Target, the DUF982 domain-containing protein from the Rhizobium/Agrobacterium group: MGRKLTRVYTVLVEGMSSGLAGHDLYRFVTQSCDVFSHKRLCRAAILAMSDPRTTDREALEGVYMIATDQRLRSAH

Starting binder, a nanobody: QVQLQESGGGLVQAGGSLRLSCVASGRSLSELANVWFRQAPGKERKFVAAILEENKVYAESVKGRFTISRDNAKNTVHLQMNSLKPEDTAVYYCHSDDSRPDADYWGKGTQVTVSS

A model of the two together, with the target as the first chain:
């Protein structure tokens, strides 16, 4: 995992562990991470969902869909 | 440039099975995140399943019924859908993204219709 992806992953997991979900979690990552991109956030969410210790996969799905929606809006 | 082509959709009775395929050209899928989405009529596009390297993840609504896999020799990602329900009716989209910026690839979608 690359250095920038690892940083996004760490921030995502910190926010989720604090009980954040959906737009609040998305906002936390975008505000806390200087190497953020929507693509990196999508990949970090997949990796976090794959961790068997993850207890809030719905929060991660939510963030994934928000990031994906932003990418689709930019494509139009 | 990566081009994606889905196949395997169709009409099936509840309880049946379908196997979707997404064939890529231009680049090896093993280096990409490969994701299936679905969109039911009048609803937002939803995450179904993803494979990234060796990691496989599933939406809760399909866990235990759907299996994602990748055949690197054929540069193809599959979605095996078992125990299909009417609520699985949707257009299923294959998506792949490159770890590099600006590389985001979508298929045109394949229709899956599950009749009761």
């Amino acid at each position: 995992m690359g250095r920038k992806l690892t940083r996004v992953y760490t921030v995502l997991v910190e926010g989720m562990s604090s009980g954040l979900a959906g737009h609040d979690l998305y906002r936390f990552v975008t505000q806390s991470c200087d190497v953020f991109s929507h693509k990196r956030l999508c990949r970090a969410a997949i990796l976090a969902m794959s961790d068997p210790r993850t207890t809030d996969r719905e929060a991660l799905e939510g963030v994934y869909m928000i990031a994906t929606d932003q990418r689709l809006r930019s494509a139009h | 440039q990566v081009q994606l082509q889905e196949s395997g959709g169709g009409l099936v009775q509840a309880g049946g099975s379908l196997r979707l395929s997404c064939v890529a050209s231009g680049r090896s899928l093993s280096e990409l995140a490969n994701v299936w989405f679905r969109q039911a009529p009048g609803k937002e596009r939803k995450f179904v399943a993803a494979i990234l390297e060796e990691n496989k993840v599933y939406a809760e609504s399909v866990k235990g019924r759907f299996t994602i896999s990748r055949d690197n020799a054929k540069n193809t990602v599959h979605l095996q859908m078992n125990s299909l329900k009417p609520e699985d009716t949707a257009v299923y989209y294959c998506h792949s993204d490159d770890s590099r910026p600006d590389a985001d690839y979508w298929g045109k979608g394949t229709q899956v219709t599950v009749s009761s």

Numbering runs sequentially along each chain as shown, so the nanobody positions do not follow a standard antibody scheme.

The site is a helical surface with two characters. One part is greasy: target I46, L47, M49, Y64, M65 and L72. The other is strongly basic, with target K39, R43 and R71 close together and R57 further along. Target E58 and E61 add some negative charge.

In the starting pose, binder framework residues F37 and F47 cover target Y64, with M65 and M49 alongside, and W106 covers T68 and L72. CDR2 residues A50, L52, N55 and V57 line up along I46, L47, M49 and S50. CDR3 faces the basic patch: binder D97 forms salt bridges with target R43 and R71, and D104 forms another with R71.

All poses here are modelled, and every effect on binding is a computational call, read from how a structure prediction model scored the interface; nothing is measured.

## Design 1: K56L

K56L, in CDR2, was evaluated for its effect on binding to the target, and the predicted call is neutral. The current lead stays as it is. The binder's K56 has no steady target contact, and the leucine that replaces it only brushes target S50. The swap trades a charged side chain for a greasy one, but at a position with so little contact, neither character seems to have much to act on.

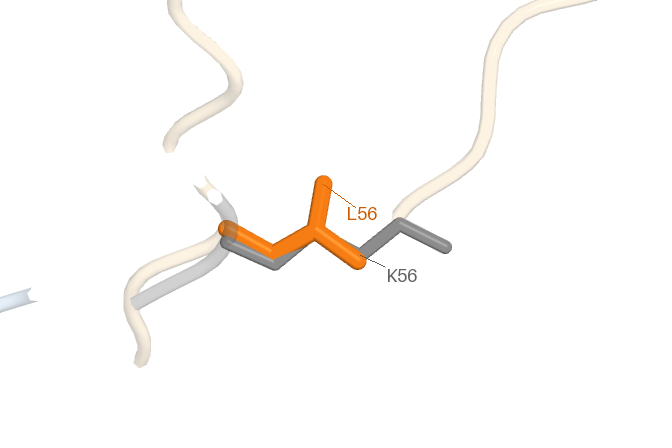
K56L in close-up, with the old side chain gray and the new one orange; target residues, blue in these views, are too far away to appear. These views use one predicted model apiece and draw its polar contacts as dashes; the text goes by what most predictions agree on, which may be fewer bonds.

## Design 2: A50V

A50V, in CDR2, appears inconsequential for predicted binding, and the current lead is kept. The binder's A50 rests against target I46, and V50 does the same with a slightly larger side chain. Elsewhere, binder V35 loses its contact with target Y64. Both residues are small and nonpolar, so the likely reading is that I46 accepts either one.

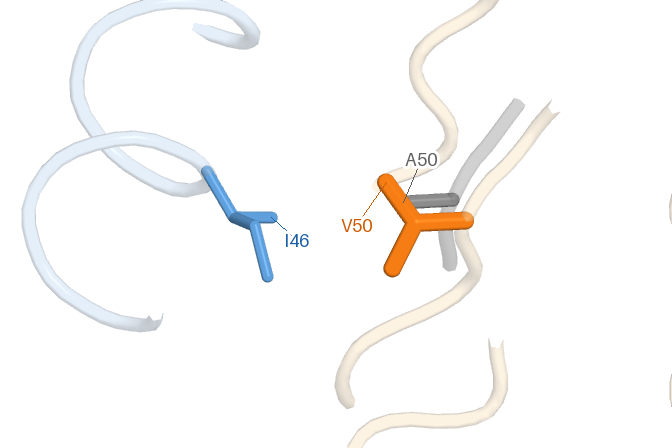
A50V in close-up beside target I46.

## Design 3: A33D

If A33D, in CDR1, is tested, it should come out level with the current lead, which therefore carries on unchanged. The binder's A33 sits lightly against target R43 and I46. D33 forms a salt bridge with R43, and binder E53 gains one to the same arginine, while D97 picks up one with target K39. Against that, V35 lets go of Y64 and A50 lets go of I46. The added charge pairing may simply be offset by the lost greasy contacts.

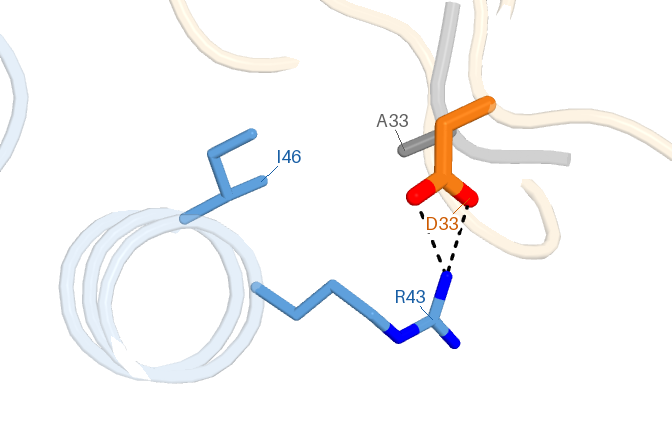
A33D in close-up, with target R43 and I46.

## Design 4: D97R

For this binder, D97R in CDR3 is predicted to hinder binding, and by a wide margin. The current lead stays. The binder's D97 lies against target K39 and makes salt bridges with R43 and R71. With arginine there, the model no longer settles on a pose it trusts, so the new side chain's contacts cannot be read. The probable cause is charge: the swap puts a positive residue where the target already presents three.

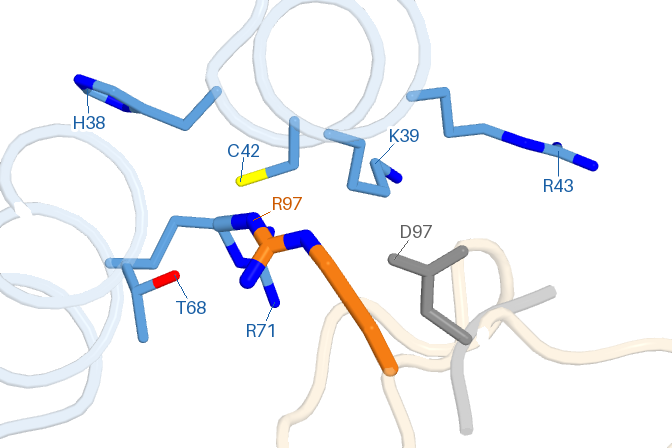
D97R in close-up, with target K39, R43 and R71 among the residues around it.

## Design 5: A103D

A103D, in CDR3, is worth a look because it doesn't move predicted binding to the target; the current lead is retained. The backbone of binder A103 hydrogen-bonds to target K39. With D103 that bond is gone and only a light touch on K39 remains, while binder F47 gains contact with target M65. An acid near a lysine sounds promising, yet no salt bridge forms in the model, which may be why the new charge earns nothing.

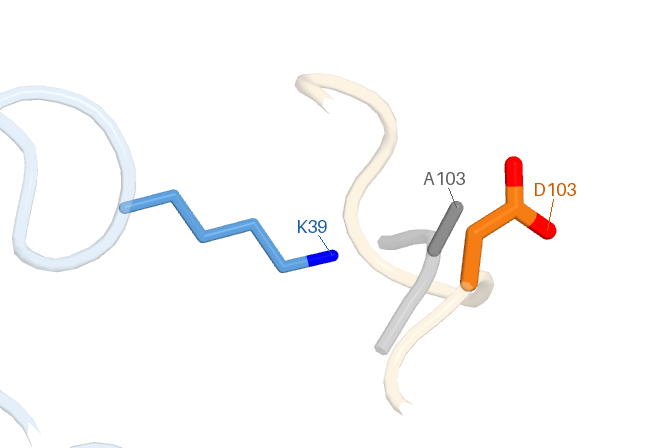
A103D in close-up beside target K39.

## Design 6: E31S

Predicted binding change for E31S, in CDR1: none. The current lead is unchanged. The binder's E31 sits at the edge of the site, just grazing target R43, and S31 grazes it too. Binder F47 gains contact with M65, and D97 gains a salt bridge with K39. Since E31 makes no salt bridge to begin with, removing its charge probably gives up little.

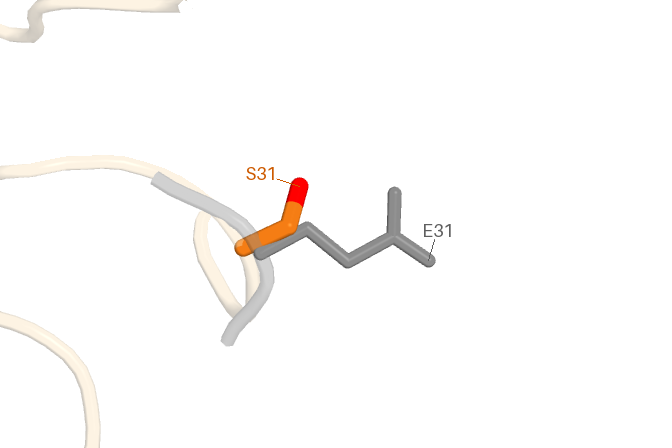
E31S in close-up, where no target residue is near enough to be drawn.

## Design 7: D102E

D102E, in CDR3, was evaluated for its effect on binding to the target, and the predicted call is neutral. The current lead remains. The binder's D102 only skims target K39, whereas the longer E102 lies against it. D97 also gains a salt bridge with K39, while the backbone hydrogen bond from binder R100 to that lysine disappears. The negative charge is the same before and after, which fits a swap that changes the details around K39 but not the outcome.

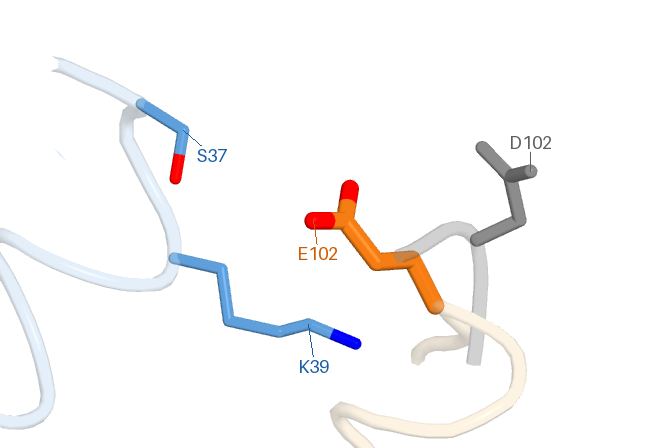
D102E in close-up, with target S37 and K39.

## Design 8: A59G with R100Y

This design pairs A59G in CDR2 with R100Y in CDR3. Together they appear inconsequential for predicted binding, and the current lead holds. Binder position 59 grazes target E61 with either residue. R100 gives up its backbone hydrogen bond to K39, and Y100 finds no steady contact of its own. Binder D102 now lies against K39, F47 reaches M65, and the backbone of E60 bonds to E61. The gains may make up for the loss, but a paired result cannot show what either swap does alone.

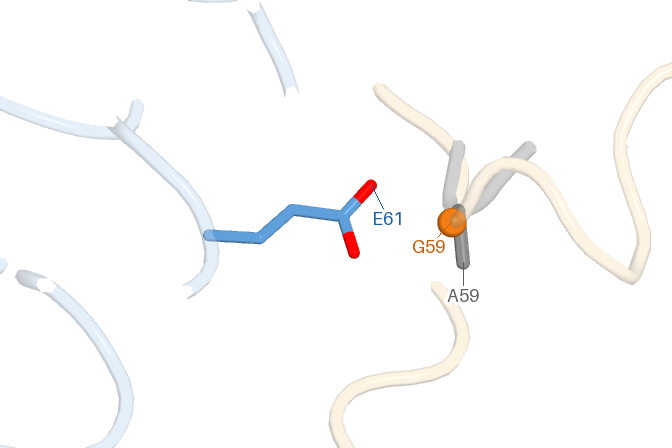
A59G in close-up beside target E61.

## Design 9: A33L

If A33L, in CDR1, is tested, it should come out ahead of the current lead, by a plain margin in the prediction. It becomes the new lead, so L33 is carried forward. The binder's A33 barely meets target R43 and I46, while L33 packs firmly against I46. F47 also gains M65, and D97 gains a salt bridge with K39, at the price of V35's contact with Y64. A larger greasy side chain facing an isoleucine is the likely source of the gain. At this same position, aspartate found a salt bridge but no predicted advantage.

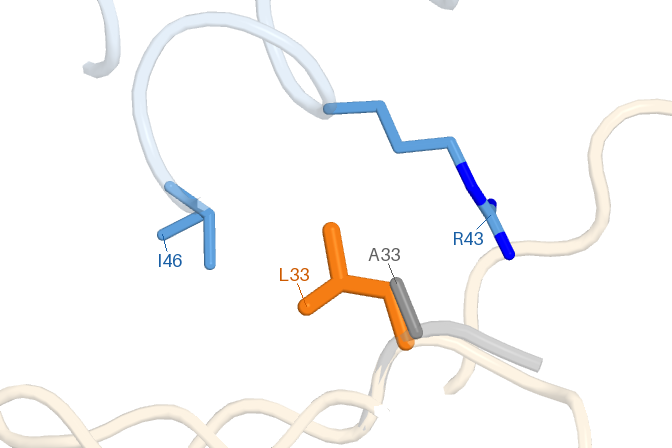
A33L in close-up, with target R43 and I46.

## Design 10: V57R

For this binder, V57R in CDR2 is predicted to hinder binding, and severely. The current lead, with L33, stays. The binder's V57 packs against target I46, M49 and S50. The arginine keeps M49 and S50, and its side chain hydrogen-bonds to the backbone of M49, but it loses I46 and ends up close to the target's own R57. Two positive charges side by side, plus a lost greasy contact, plausibly outweigh one new hydrogen bond.

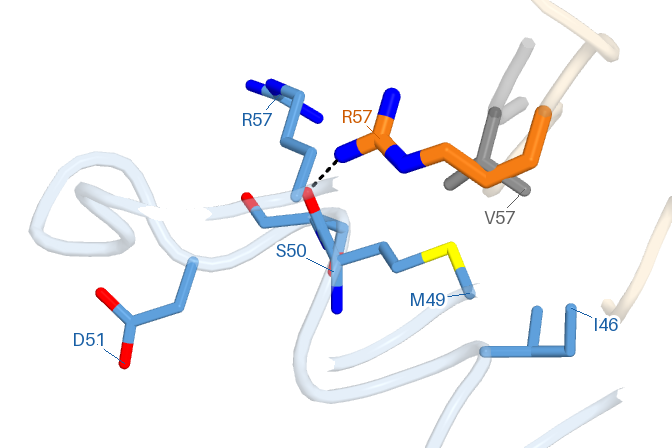
V57R in close-up, with target I46, M49, S50 and R57.

## Design 11: D98F

D98F, in CDR3, is worth a look because it doesn't move predicted binding to the target. The current lead stays put. The binder's D98 offers a backbone hydrogen bond to target K39, which is lost, and F98 only brushes K39 and R71. Around it, D97 exchanges its salt bridges with K39 and R71 for one with R43, L33 gains C42, and F47 loses M65. The contacts shift without a clear net direction, and they do not fully explain why the result is so flat.

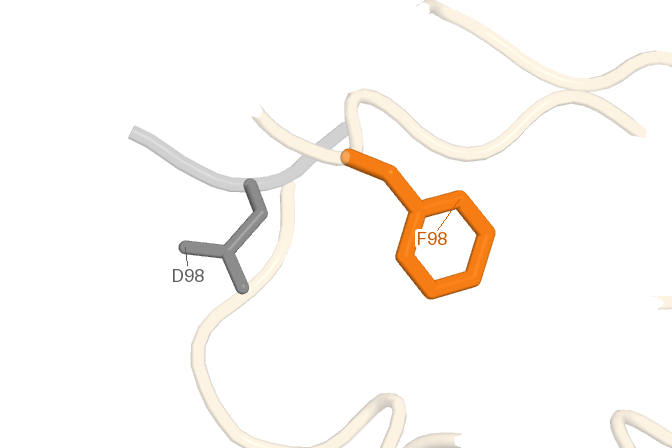
D98F in close-up, where no target residue is near enough to be drawn.

## Design 12: D97N

Predicted binding change for D97N, in CDR3: a large decrease. The current lead is kept. In that lead, binder D97 holds salt bridges with target K39 and R71. N97 is nearly the same size but carries no charge, and it only grazes K39, R43 and R71. Because so little else about the side chain changes, the negative charge itself is probably what this basic patch rewards. D97R, which reverses the charge, also falls far behind.

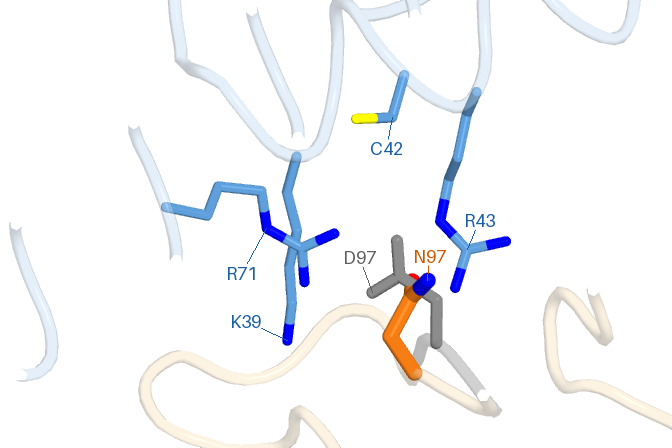
D97N in close-up, with target K39, C42, R43 and R71.

## Design 13: K56L with D104G

This design joins K56L in CDR2 to D104G in CDR3. The pair was evaluated for its effect on binding to the target, and the predicted call is favorable, by a plain margin. Both swaps are carried into the new lead. L56 again just touches target S50. D104 gives up its salt bridge with R71, and G104 makes no steady contact. Elsewhere, binder R45 pairs with target D69, N55 reaches L47, and D97 bridges to R43 instead of K39. F47 loses M65, and D98 loses its backbone bond to K39. K56L alone was neutral in the starting design, which hints that D104G matters more, though it was never tried by itself. Why losing a salt bridge should help is not clear from the contacts.

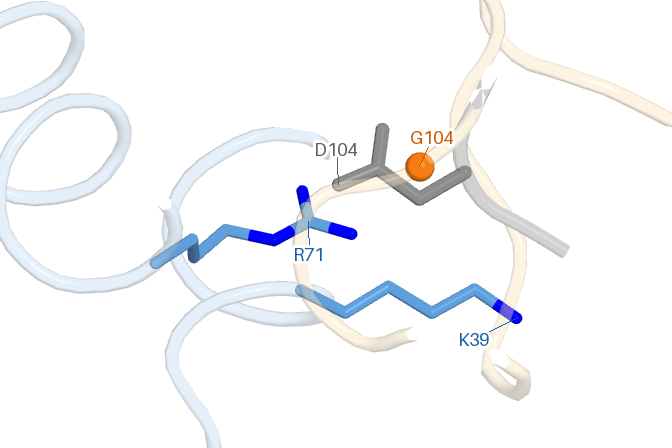
D104G in close-up, with target K39 and R71.

## Design 14: S99L

S99L, in CDR3, appears detrimental to predicted binding, by a plain margin, so the current lead stays. The binder's S99 only grazes target K39, while L99 gains a backbone hydrogen bond to it. The losses lie elsewhere: R45 lets go of D69, N55 of L47, and V57 of I46. A bulky greasy side chain beside a lysine is a poor chemical match, and that may be part of the cost.

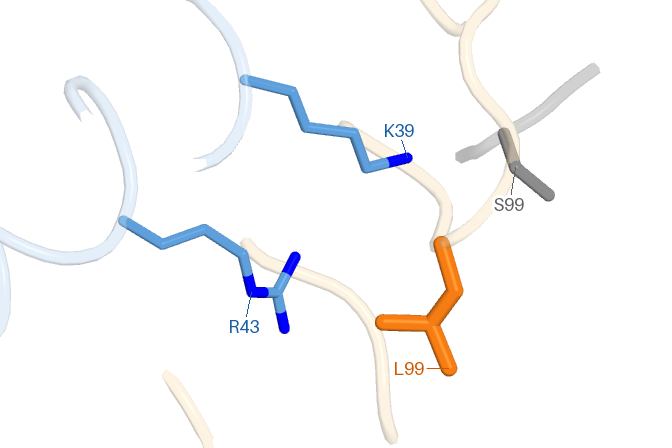
S99L in close-up, the old binder laid onto the new pose, with target K39 and R43.

## Design 15: D102N with G104F

This design combines two CDR3 swaps, D102N and G104F. If the pair is tested, it should come out behind the current lead, and far behind by the prediction. The lead is unchanged. In it, binder D102 is closely engaged with target R71, through a salt bridge, a backbone hydrogen bond and packing. N102 has no steady contact. F104 does pack against R71, L72 and A75, but R45 loses D69 and N55 loses L47. Losing the charge opposite R71 is a likely contributor, though the design does not separate the two swaps.

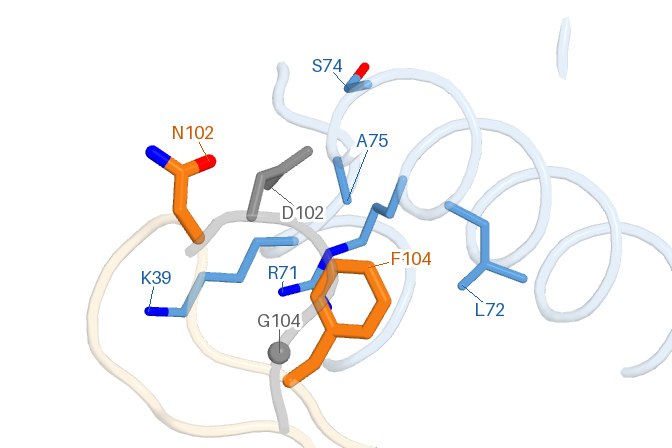
D102N and G104F in close-up, with target R71, L72 and A75 among the residues shown.

## Design 16: V35M with D102Q

The swaps here are V35M in CDR1 and D102Q in CDR3. For this binder, the pair is predicted to hinder binding by a wide margin, and the current lead remains. Binder V35 lightly touches target Y64, and D102 holds R71 as before. The model gives no trustworthy placement for the new version, so neither M35 nor Q102 has contacts to interpret. Glutamine cannot supply the charge that D102 offers R71, which may contribute, but the larger residue at 35 could matter as well.

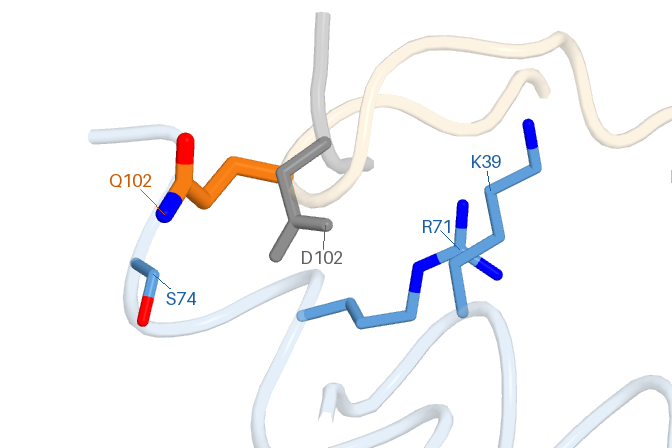
D102Q in close-up, with target K39, R71 and S74.

## Design 17: V35Y with D102E

Here V35Y in CDR1 comes with D102E in CDR3. The pair is worth a look because it impairs predicted binding to the target, again severely; the current lead stands. As before, V35 only brushes target Y64 while D102 is tied to R71, and the modelled pose is too uncertain to show what Y35 and E102 do. Charge is preserved at 102, so its loss cannot be the reason this time. The bulk of tyrosine at 35 is one suspect. D102E alone was neutral in the starting design, but there D102 was not yet engaged with R71.

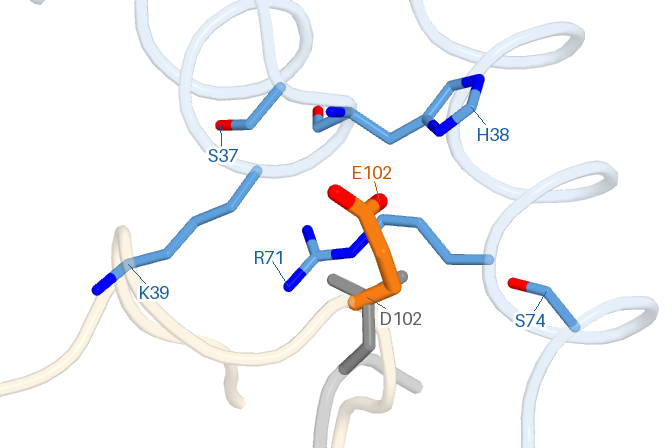
D102E in close-up, the variant laid onto the earlier design's pose, with target K39, R71 and S74 among the residues shown.

## Design 18: S99I

Predicted binding change for S99I, in CDR3: a plain decrease. The current lead is retained. The binder's S99 merely skims target K39, and I99 adds a backbone hydrogen bond to it. D97 and D98 gain backbone bonds too, to R43 and K39. Meanwhile CDR2 loosens: L52 loses R43, N55 loses L47, and V57 loses I46. As with S99L, a bulky greasy residue brings new hydrogen bonds near K39 but weaker CDR2 packing, which may be the costlier side of the trade.

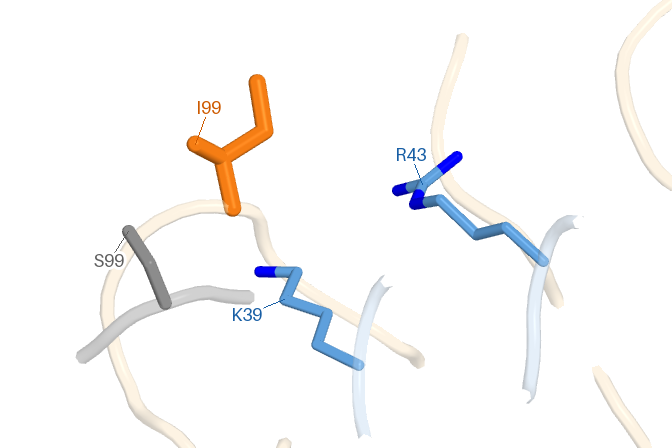
S99I in close-up, with target K39 and R43.

## Design 19: V57A

V57A, in CDR2, was evaluated for its effect on binding to the target, and the predicted call is favorable, by a plain margin. A57 joins the lead. The binder's V57 packs against target I46, M49 and S50, and A57 keeps the first two. N55 loses its contacts with S50, and R45 loses D69, while V35 regains Y64 and F47 gains M49. The smaller side chain may leave room for a better overall fit, with greasy contacts replacing polar ones. At this position alanine is predicted to beat valine, and arginine falls far behind.

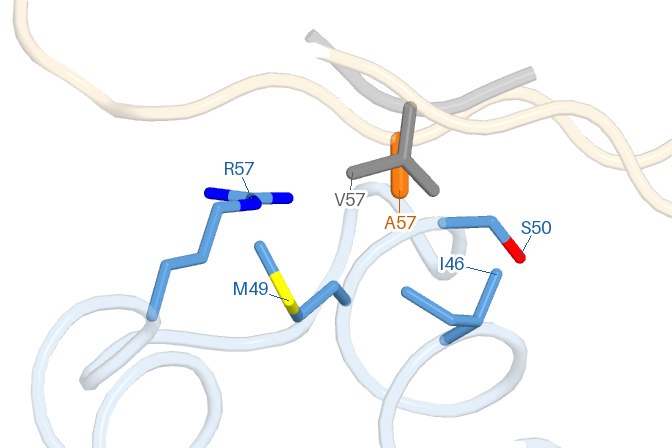
V57A in close-up, with target I46, M49, S50 and R57.

## The best design and what this target wants

The best design overall carries A33L, K56L, V57A and D104G, and is predicted to bind far better than the starting nanobody: QVQLQESGGGLVQAGGSLRLSCVASGRSLSELLNVWFRQAPGKERKFVAAILEENLAYAESVKGRFTISRDNAKNTVHLQMNSLKPEDTAVYYCHSDDSRPDAGYWGKGTQVTVSS

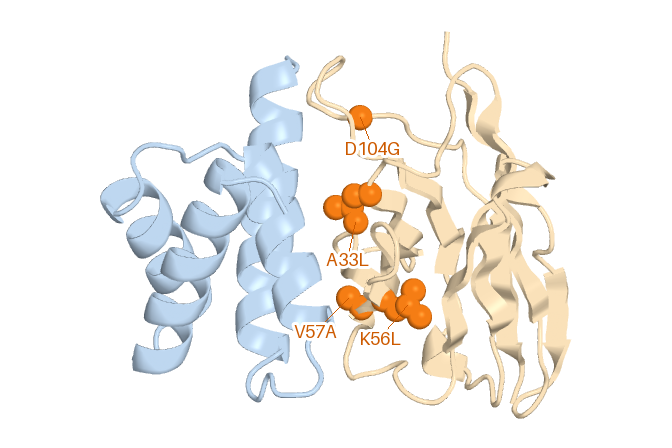
The whole modelled complex, target pale blue and binder pale orange, with the side chains that differ from the start shown as orange spheres.

The predictions favor a binder that meets the two halves of this site with different chemistry. On the greasy half, position 33 does best with leucine against target I46, and position 57 with a small nonpolar residue against I46 and M49. Position 50 accepts alanine or valine. Framework F37, F47 and W106 cover Y64, M65, M49 and L72 in the final pose; they were never varied, so keeping them is the cautious choice.

On the basic half, D97 is the clearest requirement. Both removing and reversing its charge are predicted to be very costly, and in the final pose it bridges to target R71. D102 also pairs with R71 there, and keeping it looks sensible, although every swap tried against that arrangement came with a second one. The same doubt covers V35, whose larger replacements were only tried alongside changes at 102.

Position 99 favors its small polar serine over leucine or isoleucine. Glycine at 104 belongs to a favorable pair, but its own share is unproven. Positions 31, 98 and 103 tolerated the single swaps tried.

Above all, the predictions advise against new positive charge facing K39, R43, R71 or R57. Binder K63 still sits near target R57 in the final pose, and a neutral or acidic residue there remains an untested idea. Nor is an added salt bridge enough by itself: A33D gained one and stayed level, while the pair containing D104G lost one and moved ahead.